Side-chain edits in a nanobody designed against a SLAP domain-containing protein

The site on this SLAP domain-containing protein from Bacillaceae posed a mixed chemical problem. Hydrophobic side chains from helices and strands lay among charged and polar ones, so a binder had to cover greasy surface without stranding groups that need hydrogen-bond partners.

Target sequence: MQQLQFEASWQKSLSAKDRDLIETIFNETRYSGDFPVVFSSIREAINYKKDLLITVLVHNFSSSPLTFENIRLVYLNGQDVLADYTFTLPALIIPPYTSMPWTLIFPEGSYTAATSPLKGRLEIHD

Starting nanobody (VHH): QVQLQESGGGLVQAGGSLRLSCAASGTTLSGNDVGWYRQAPGKERELVAGISSFVYIEYADSVKGRFTISRDNAKNTVYLQMNSLKPEDTAVYYCAVGTSGDYRRADDYDYWGQGTQVTVSS

Computed backbone of the complex, before any changes:
Amino acid sequence: MQQLQFEASWQKSLSAKDRDLIETIFNETRYSGDFPVVFSSIREAINYKKDLLITVLVHNFSSSPLTFENIRLVYLNGQDVLADYTFTLPALIIPPYTSMPWTLIFPEGSYTAATSPLKGRLEIHD
Amino acid sequence: QVQLQESGGGLVQAGGSLRLSCAASGTTLSGNDVGWYRQAPGKERELVAGISSFVYIEYADSVKGRFTISRDNAKNTVYLQMNSLKPEDTAVYYCAVGTSGDYRRADDYDYWGQGTQVTVSS
């Protein structure tokens, strides 16, 4: 019963190629039962302003809406912390049993440039 | 073969508007990162506006609020609407596209157009 949804601006602007990739990632994802919120990595990039852009599919496997208010997100490669930042994302509201894509922006200074691999993972930390 | 064709440049009075177009052949713009860059004489080339895969848009601070980047997928074209133009905006404007899946650096674009001149008179 997990559903894939797109926030309004994503709905209007997302290319067919990128939508197909996200749908593939969604259809391959299985809930293990271990965590109610899980992230699937889609893309890592550094923009002109030197911010680290981490695009993920955010899976809410819980029965409650997911919101982001002062939520610490950590980007990891193995045990190495690549980025660590606290986010408030009022535009991102994820219904129960719903997955939505989002790009998280780690500002310059909140991440380690020397450890910018293509295959890190995002986690919520207290 | 990928080719980028800029158009819409010209001479305009300060306070005026221009709309630049970047049409692509040999690749699609909608699934890739596209940037508008400019270079004035004696200055380094700088990003003006970028539109990336996965719905990310950024602007240089000097043009924020005055310039708007947009994409028309049906025409395989990216636009730069330039309003409230200033003499300081005078430059050659270049369209660039990154067709690799990893947009990791600000100026890591695979293909560039030949540029279009924008001149803003005082």
């Amino acid at each position: 019963m997990q559903q894939l949804q797109f926030e309004a601006s994503w709905q209007k602007s997302l290319s067919a190629k990128d939508r197909d990739l996200i749908e593939t990632i969604f259809n391959e994802t299985r809930y293990s039962g271990d965590f109610p919120v899980v992230f699937s990595s889609i893309r890592e990039a550094i923009n002109y302003k030197k911010d680290l852009l981490i695009t993920v599919l955010v899976h809410n496997f819980s029965s409650s809406p997911l919101t982001f208010e002062n939520i610490r997100l950590v980007y990891l490669n193995g045990q190495d912390v690549l980025a660590d930042y606290t986010f408030t994302l009022p535009a991102l509201i994820i219904p129960p049993y719903t997955s939505m894509p989002w790009t998280l922006i780690f500002p310059e200074g909140s991440y380690t440039a020397a450890t910018s691999p293509l295959k890190g993972r995002l986690e919520i930390h207290d | 073969q990928v080719q980028l064709q800029e158009s819409g440049g010209g001479l305009v009075q300060a306070g005026g508007s221009l709309r630049l177009s970047c049409a692509a052949s040999g690749t699609t713009l909608s699934g890739n990162d596209v940037g508008w860059y400019r270079q004035a004489p004696g200055k380094e080339r700088e990003l003006v506006a970028g539109i990336s895969s996965f719905v990310y848009i950024e602007y240089a601070d000097s043009v924020k609020g005055r310039f708007t980047i947009s994409r028309d997928n049906a025409k395989n074209t990216v636009y730069l609407q330039m309003n409230s133009l200033k003499p300081e905006d005078t430059a050659v404007y270049y369209c660039a596209v990154g067709t690799s899946g990893d947009y990791r650096r600000a100026d890591d674009y695979d293909y560039w157009g030949q540029g279009t001149q924008v001149t803003v008179s005082s």

Both chains were numbered sequentially, without an antibody scheme. All structures and effects described here were computed, not measured, with each predicted complex scored at its interface.

Initially, binder F54 in CDR2 lay among target W10, D18, I22, I42, R43 and T55. Binder Y56 and E58 hydrogen-bonded to target N47, while binder D33, D61 and R104 formed salt bridges with target R43, K49 and E44, respectively. Each variant was compared with the baseline, the best design up to that point.

The CDR2 edit S52→Y made the modelled interaction much stronger. The serine had only grazed target R43, whereas the tyrosine lay against target N47, probably filling space the smaller residue could not. Binder Y37 gained contact with target Y48. Binder F54 reached target L14 and L21 but left I22, and backbone hydrogen bonds to target K17 and D18 disappeared. This variant became the baseline.

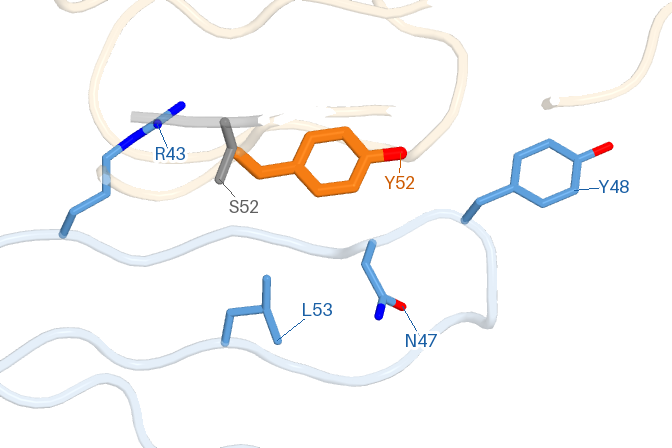
Binder S52→Y beside target R43, N47, Y48 and L53, with the old side chain gray, the new one orange and target residues blue. In every panel, a dashed line is a polar contact in that particular model; only those that persist from model to model count as bonds in the text.

Together, D33→E in CDR1 and F54→M, Y56→H and Y59→G in CDR2 underperformed severely in silico. No reliable pose emerged. The edits altered the salt bridge to target R43, the ring beside target W10 and the ring on target L53 and I105 all at once, so none could be blamed individually.

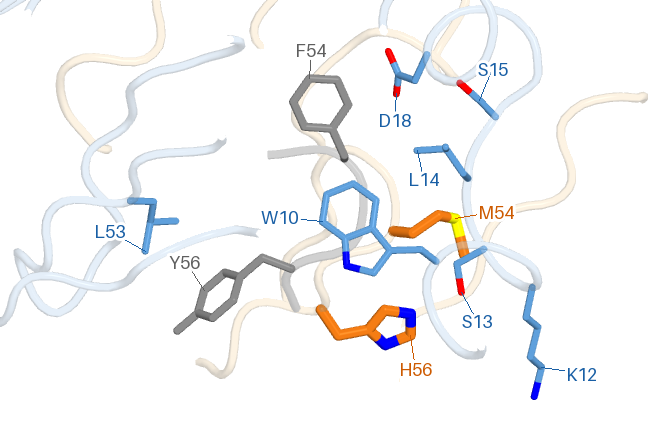
Binder F54→M and Y56→H laid onto the earlier pose, near target W10, L14, D18 and L53.

In CDR3, Y103→M was predicted to be harmless, though no improvement. The tyrosine had rested on target E44, I46, S116 and P117, while methionine merely brushed target R43, E44 and A45. The ring's packing thus seemed dispensable, but the baseline was retained.

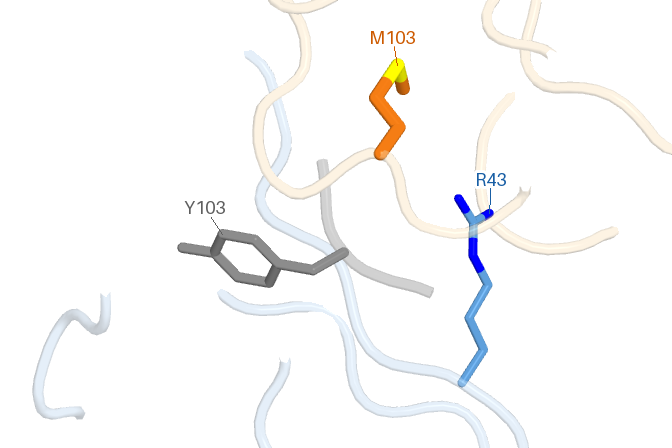
Binder Y103→M near target R43, with the old binder laid onto the new pose.

F54→W left the modelled interaction essentially unchanged. Tryptophan kept the phenylalanine's contacts except target R43 and added a hydrogen bond to target D18. Binder S53 and N73 also gained hydrogen bonds, but binder V55 left target S13 and L14. The pocket apparently accepted a larger ring, with gains offsetting losses. The edit was not kept.

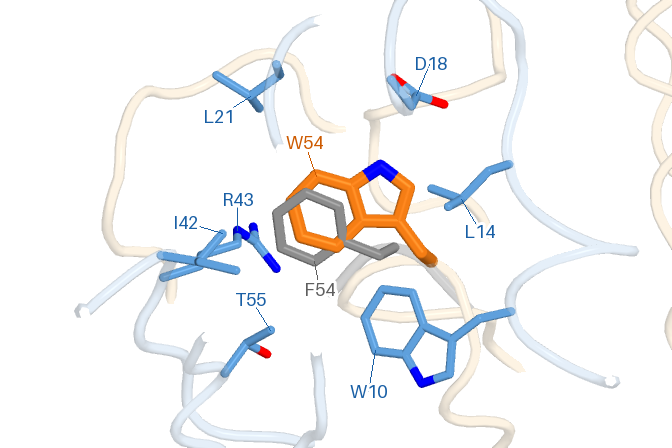
Binder F54→W among target W10, L14, D18, L21, I42, R43 and T55.

The CDR3 charge reversal D102→K was inferior by the score and was dropped. Aspartate had only skirted target R43 and E44. The lysine's backbone hydrogen-bonded to target R43, while binder Y103 lost target S116. A positive charge near the arginine may have outweighed the new bond.

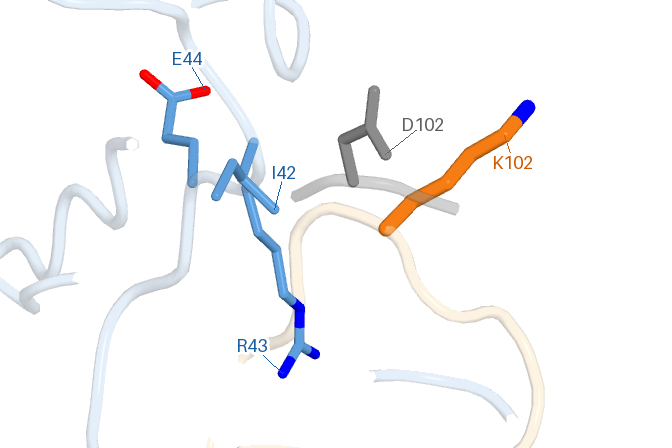
Binder D102→K beside target I42, R43 and E44.

S30→T in CDR1, with S53→F, F54→E and D102→E, performed about as well as the baseline in silico. Binder F53 took over much of the old F54 pocket, contacting target W10, D18, I42, R43 and T55. Binder E54 hydrogen-bonded to target S15 but sat near the like charge of target D18. Binder E102 paired backbones with target E44, and position 30 stayed peripheral. The relocated ring plausibly compensated for the lost one. The baseline stood.

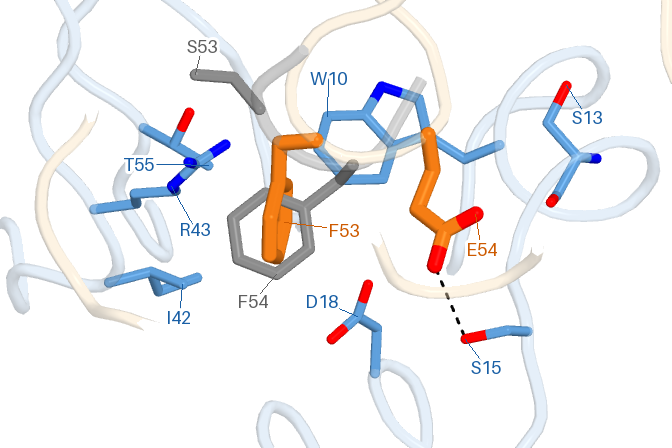
Binder S53→F and F54→E near target W10, S15, D18, I42, R43 and T55.

The combination of S53→V, F54→M and V55→I in CDR2 with A106→P in CDR3 outperformed the baseline in silico. Where serine had made only glancing contact, binder V53 nestled against target R43, E44, A45 and L53 and formed a backbone hydrogen bond to target T55. Binder M54 traded target T55 for I22, binder I55 kept the valine's partners, and binder P106 extended from target Y48 to I46 and N47. Closer nonpolar packing may have outweighed the loss of binder D33's salt bridge, although no edit was isolated. All four were carried forward.

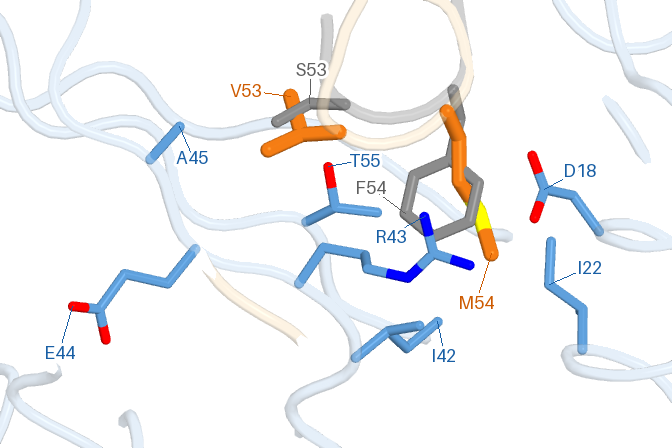
Binder S53→V and F54→M among target D18, I22, I42, R43, E44, A45 and T55.

Y52→F, Y56→T and P106→S were jointly predicted to be very harmful, and the complex could not be placed reliably. The edits removed a hydroxyl from the residue on target N47 and L53, a ring from target L53 and I105, and the proline from target I46, N47 and Y48. Their separate costs remained unknown.

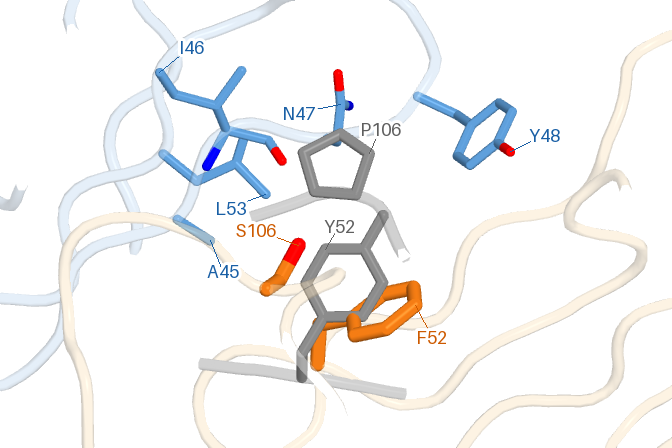
Binder Y52→F and P106→S laid onto the earlier pose, near target I46, N47, Y48 and L53.

With Y52→N alone, the modelled interaction became far weaker. The tyrosine had spanned target N47 and L53, and asparagine gave no dependable pose. A short polar side chain presumably could not replace the ring's broad surface, consistent with the earlier gain over serine. Tyrosine stayed.

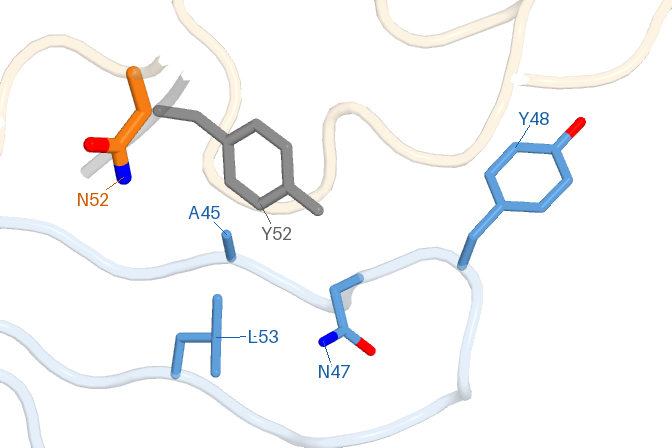
Binder Y52→N laid onto the earlier pose, beside target A45, N47, Y48 and L53.

A variant carrying M54→N, Y59→M and D102→V was far inferior by the score, with an uncertain pose. Binder M54 had filled the largely hydrophobic pocket around target W10, L14, L21, I22 and I42, where a small amide would probably fit poorly. However, binder Y59 and D102 had made backbone hydrogen bonds to target K49 and E44, and those edits may also have contributed.

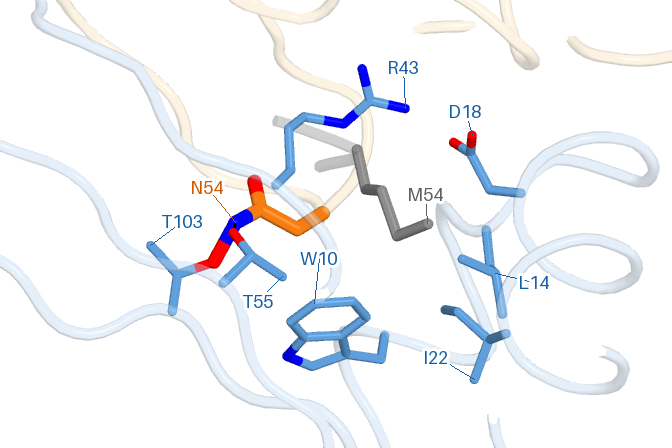
Binder M54→N near target W10, L14, D18, I22, R43 and T55.

Y56→L with the CDR3 edits D102→E and R104→Q underperformed by a wide margin in silico. In the baseline, binder Y56 covered target L53 and I105, while binder D102 and R104 paired backbones with the target strand at E44 and I46. Either region could have been disturbed, and no trustworthy pose was available to distinguish them.

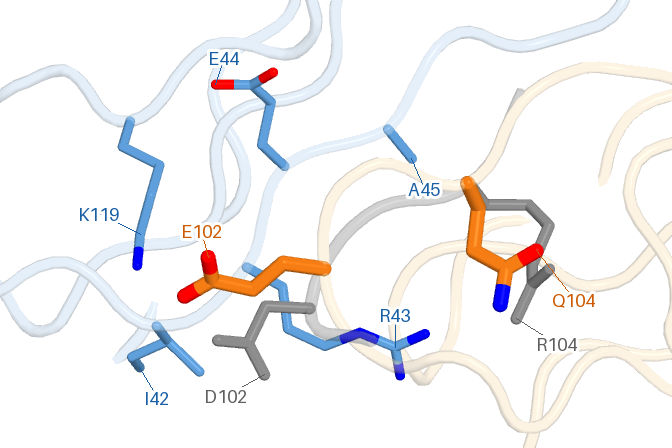
Binder D102→E and R104→Q near target I42, R43, E44 and A45.

Combining I55→F, Y56→F and D102→N weakened the modelled interaction greatly. Binder F55 touched target S9 and S13, abandoning the isoleucine's contacts with target W10 and L14. Binder F56 kept target L53 but lost I105, and binder N102 lost the backbone bond to target E44. Binder Y52 and V53 also shed contacts, suggesting a displaced CDR2 that the restored salt bridge from binder D33 could not rescue.

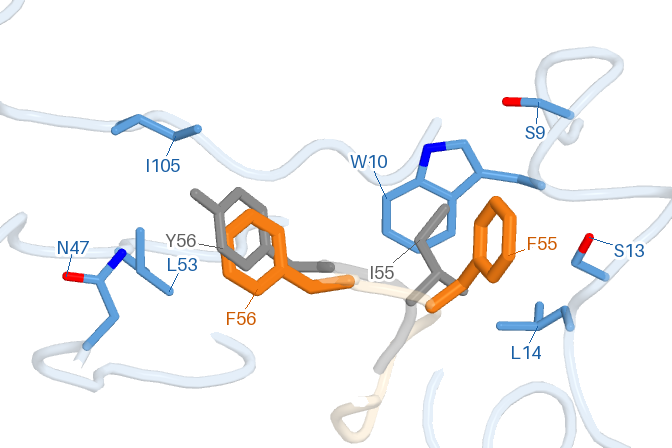
Binder I55→F and Y56→F near target S9, W10, S13, L14, L53 and I105.

Y103→M, tried again on the newer baseline, was neutral by the score. Tyrosine had contacted target E44 and P117, whereas the methionine lay on target A45 and paired its backbone with target E44 and I46. Binder D102 and R104 each gave up a backbone pairing, so the bonds seemed largely redistributed. The baseline did not change.

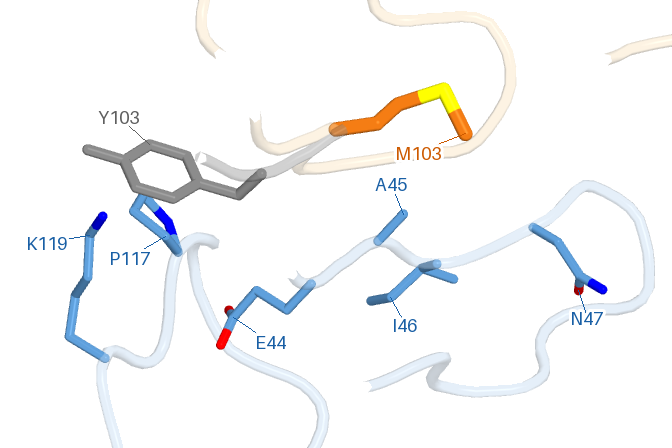
Binder Y103→M beside target E44, A45, I46, N47 and P117.

I55→V and Y56→W in CDR2, plus D102→I and D107→Y in CDR3, were predicted to be strongly harmful. No credible pose remained. Tryptophan may have crowded target L53 and I105, but the variant also trimmed the residue on target W10 and removed acidic groups near target E44 and Y48, leaving the cause open.

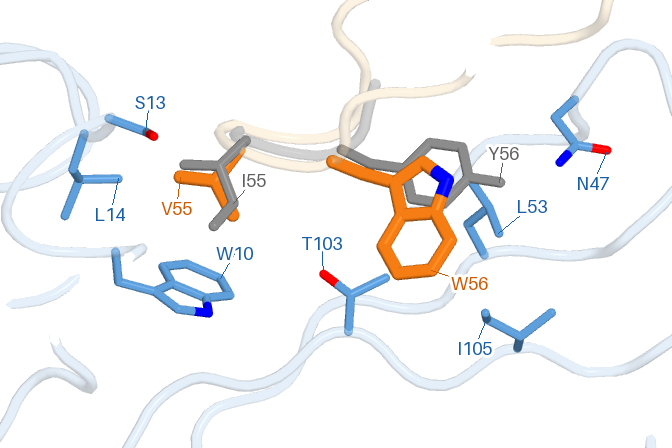
Binder I55→V and Y56→W near target W10, S13, L14, L53 and I105.

The CDR3 set G98→D, D102→N and Y103→M was superior by the score and became the baseline. Position 98 had no lasting target contact before or after. Binder N102 left the backbone of target E44 and skimmed target S116 and P117. Binder M103 lay on target A45 and took over the backbone bond to target I46 from binder R104, while binder G31 gained one to target R43. Because Y103→M alone had been neutral, the gain probably needed at least one of the other edits, but the contacts did not explain it.

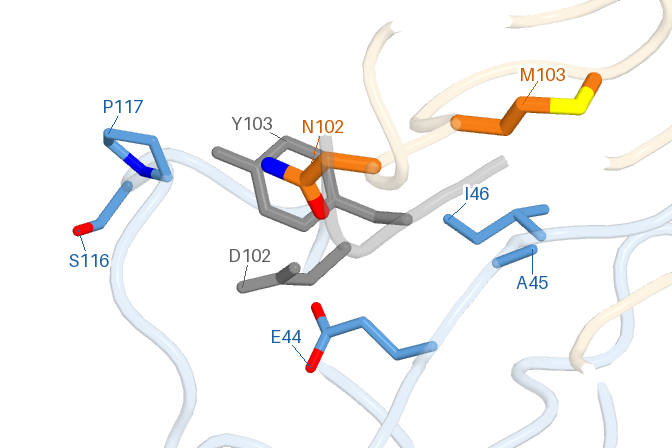
Binder D102→N and Y103→M near target E44, A45, I46, S116 and P117, with the old binder laid onto the new pose.

S30→R, Y52→D, Y56→V and N102→R together fell far below the baseline in silico and yielded no settled pose. Positions 30 and 102 had been peripheral, whereas the binder's tyrosines had covered target N47, L53, T103 and I105. Losing both rings was a plausible cause, though the added charges could also have mattered.

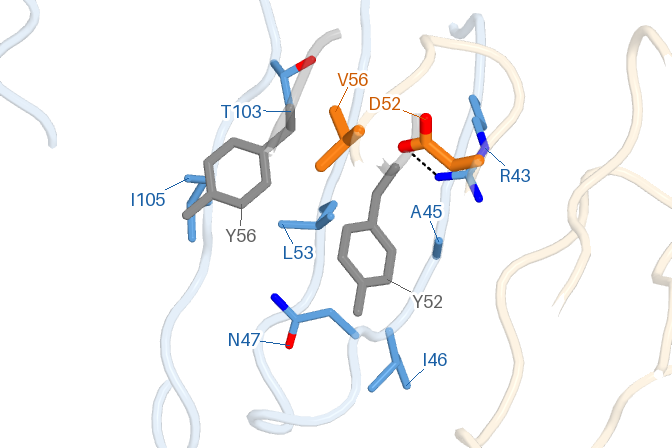
Binder Y52→D and Y56→V near target N47, L53, T103 and I105.

The best design overall carried S52→Y, S53→V, F54→M, V55→I, G98→D, D102→N, Y103→M and A106→P. It far outperformed the starting nanobody in silico, with a confidently predicted interface.

Final sequence: QVQLQESGGGLVQAGGSLRLSCAASGTTLSGNDVGWYRQAPGKERELVAGIYVMIYIEYADSVKGRFTISRDNAKNTVYLQMNSLKPEDTAVYYCAVDTSGNMRRPDDYDYWGQGTQVTVSS

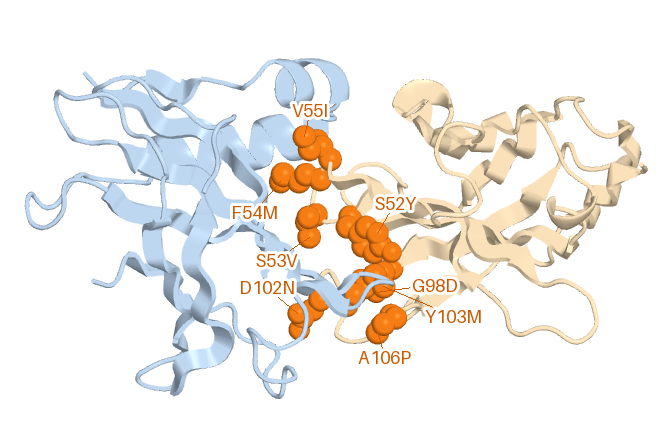
The whole final complex, with the target pale blue, the binder pale orange and side chains that differ from the start as orange spheres.

The predictions favored an interface carried mainly by CDR2. The clearest preference was for tyrosine at binder position 52, against target N47 and L53. The best design paired it with valine at 53 on the target strand, methionine at 54 in the W10 pocket, and isoleucine at 55 against target W10 and L14. Large aromatics also suited that pocket on an earlier baseline. Tyrosine at binder position 56, over target L53 and I105, appeared worth keeping, since every variant replacing it fared far worse, though always alongside other edits.

Around this core, the favored design kept binder E58 hydrogen-bonded to target N47 and binder R104 salt-bridged to target E44, with binder Y37, L47 and P106 against target Y48. Binder position 103 accepted tyrosine or methionine. The predictions argued against a small polar residue at binder position 52 and lysine at 102 and, less certainly, against a bulky ring at 55 or leaving the W10 pocket without a hydrophobic occupant.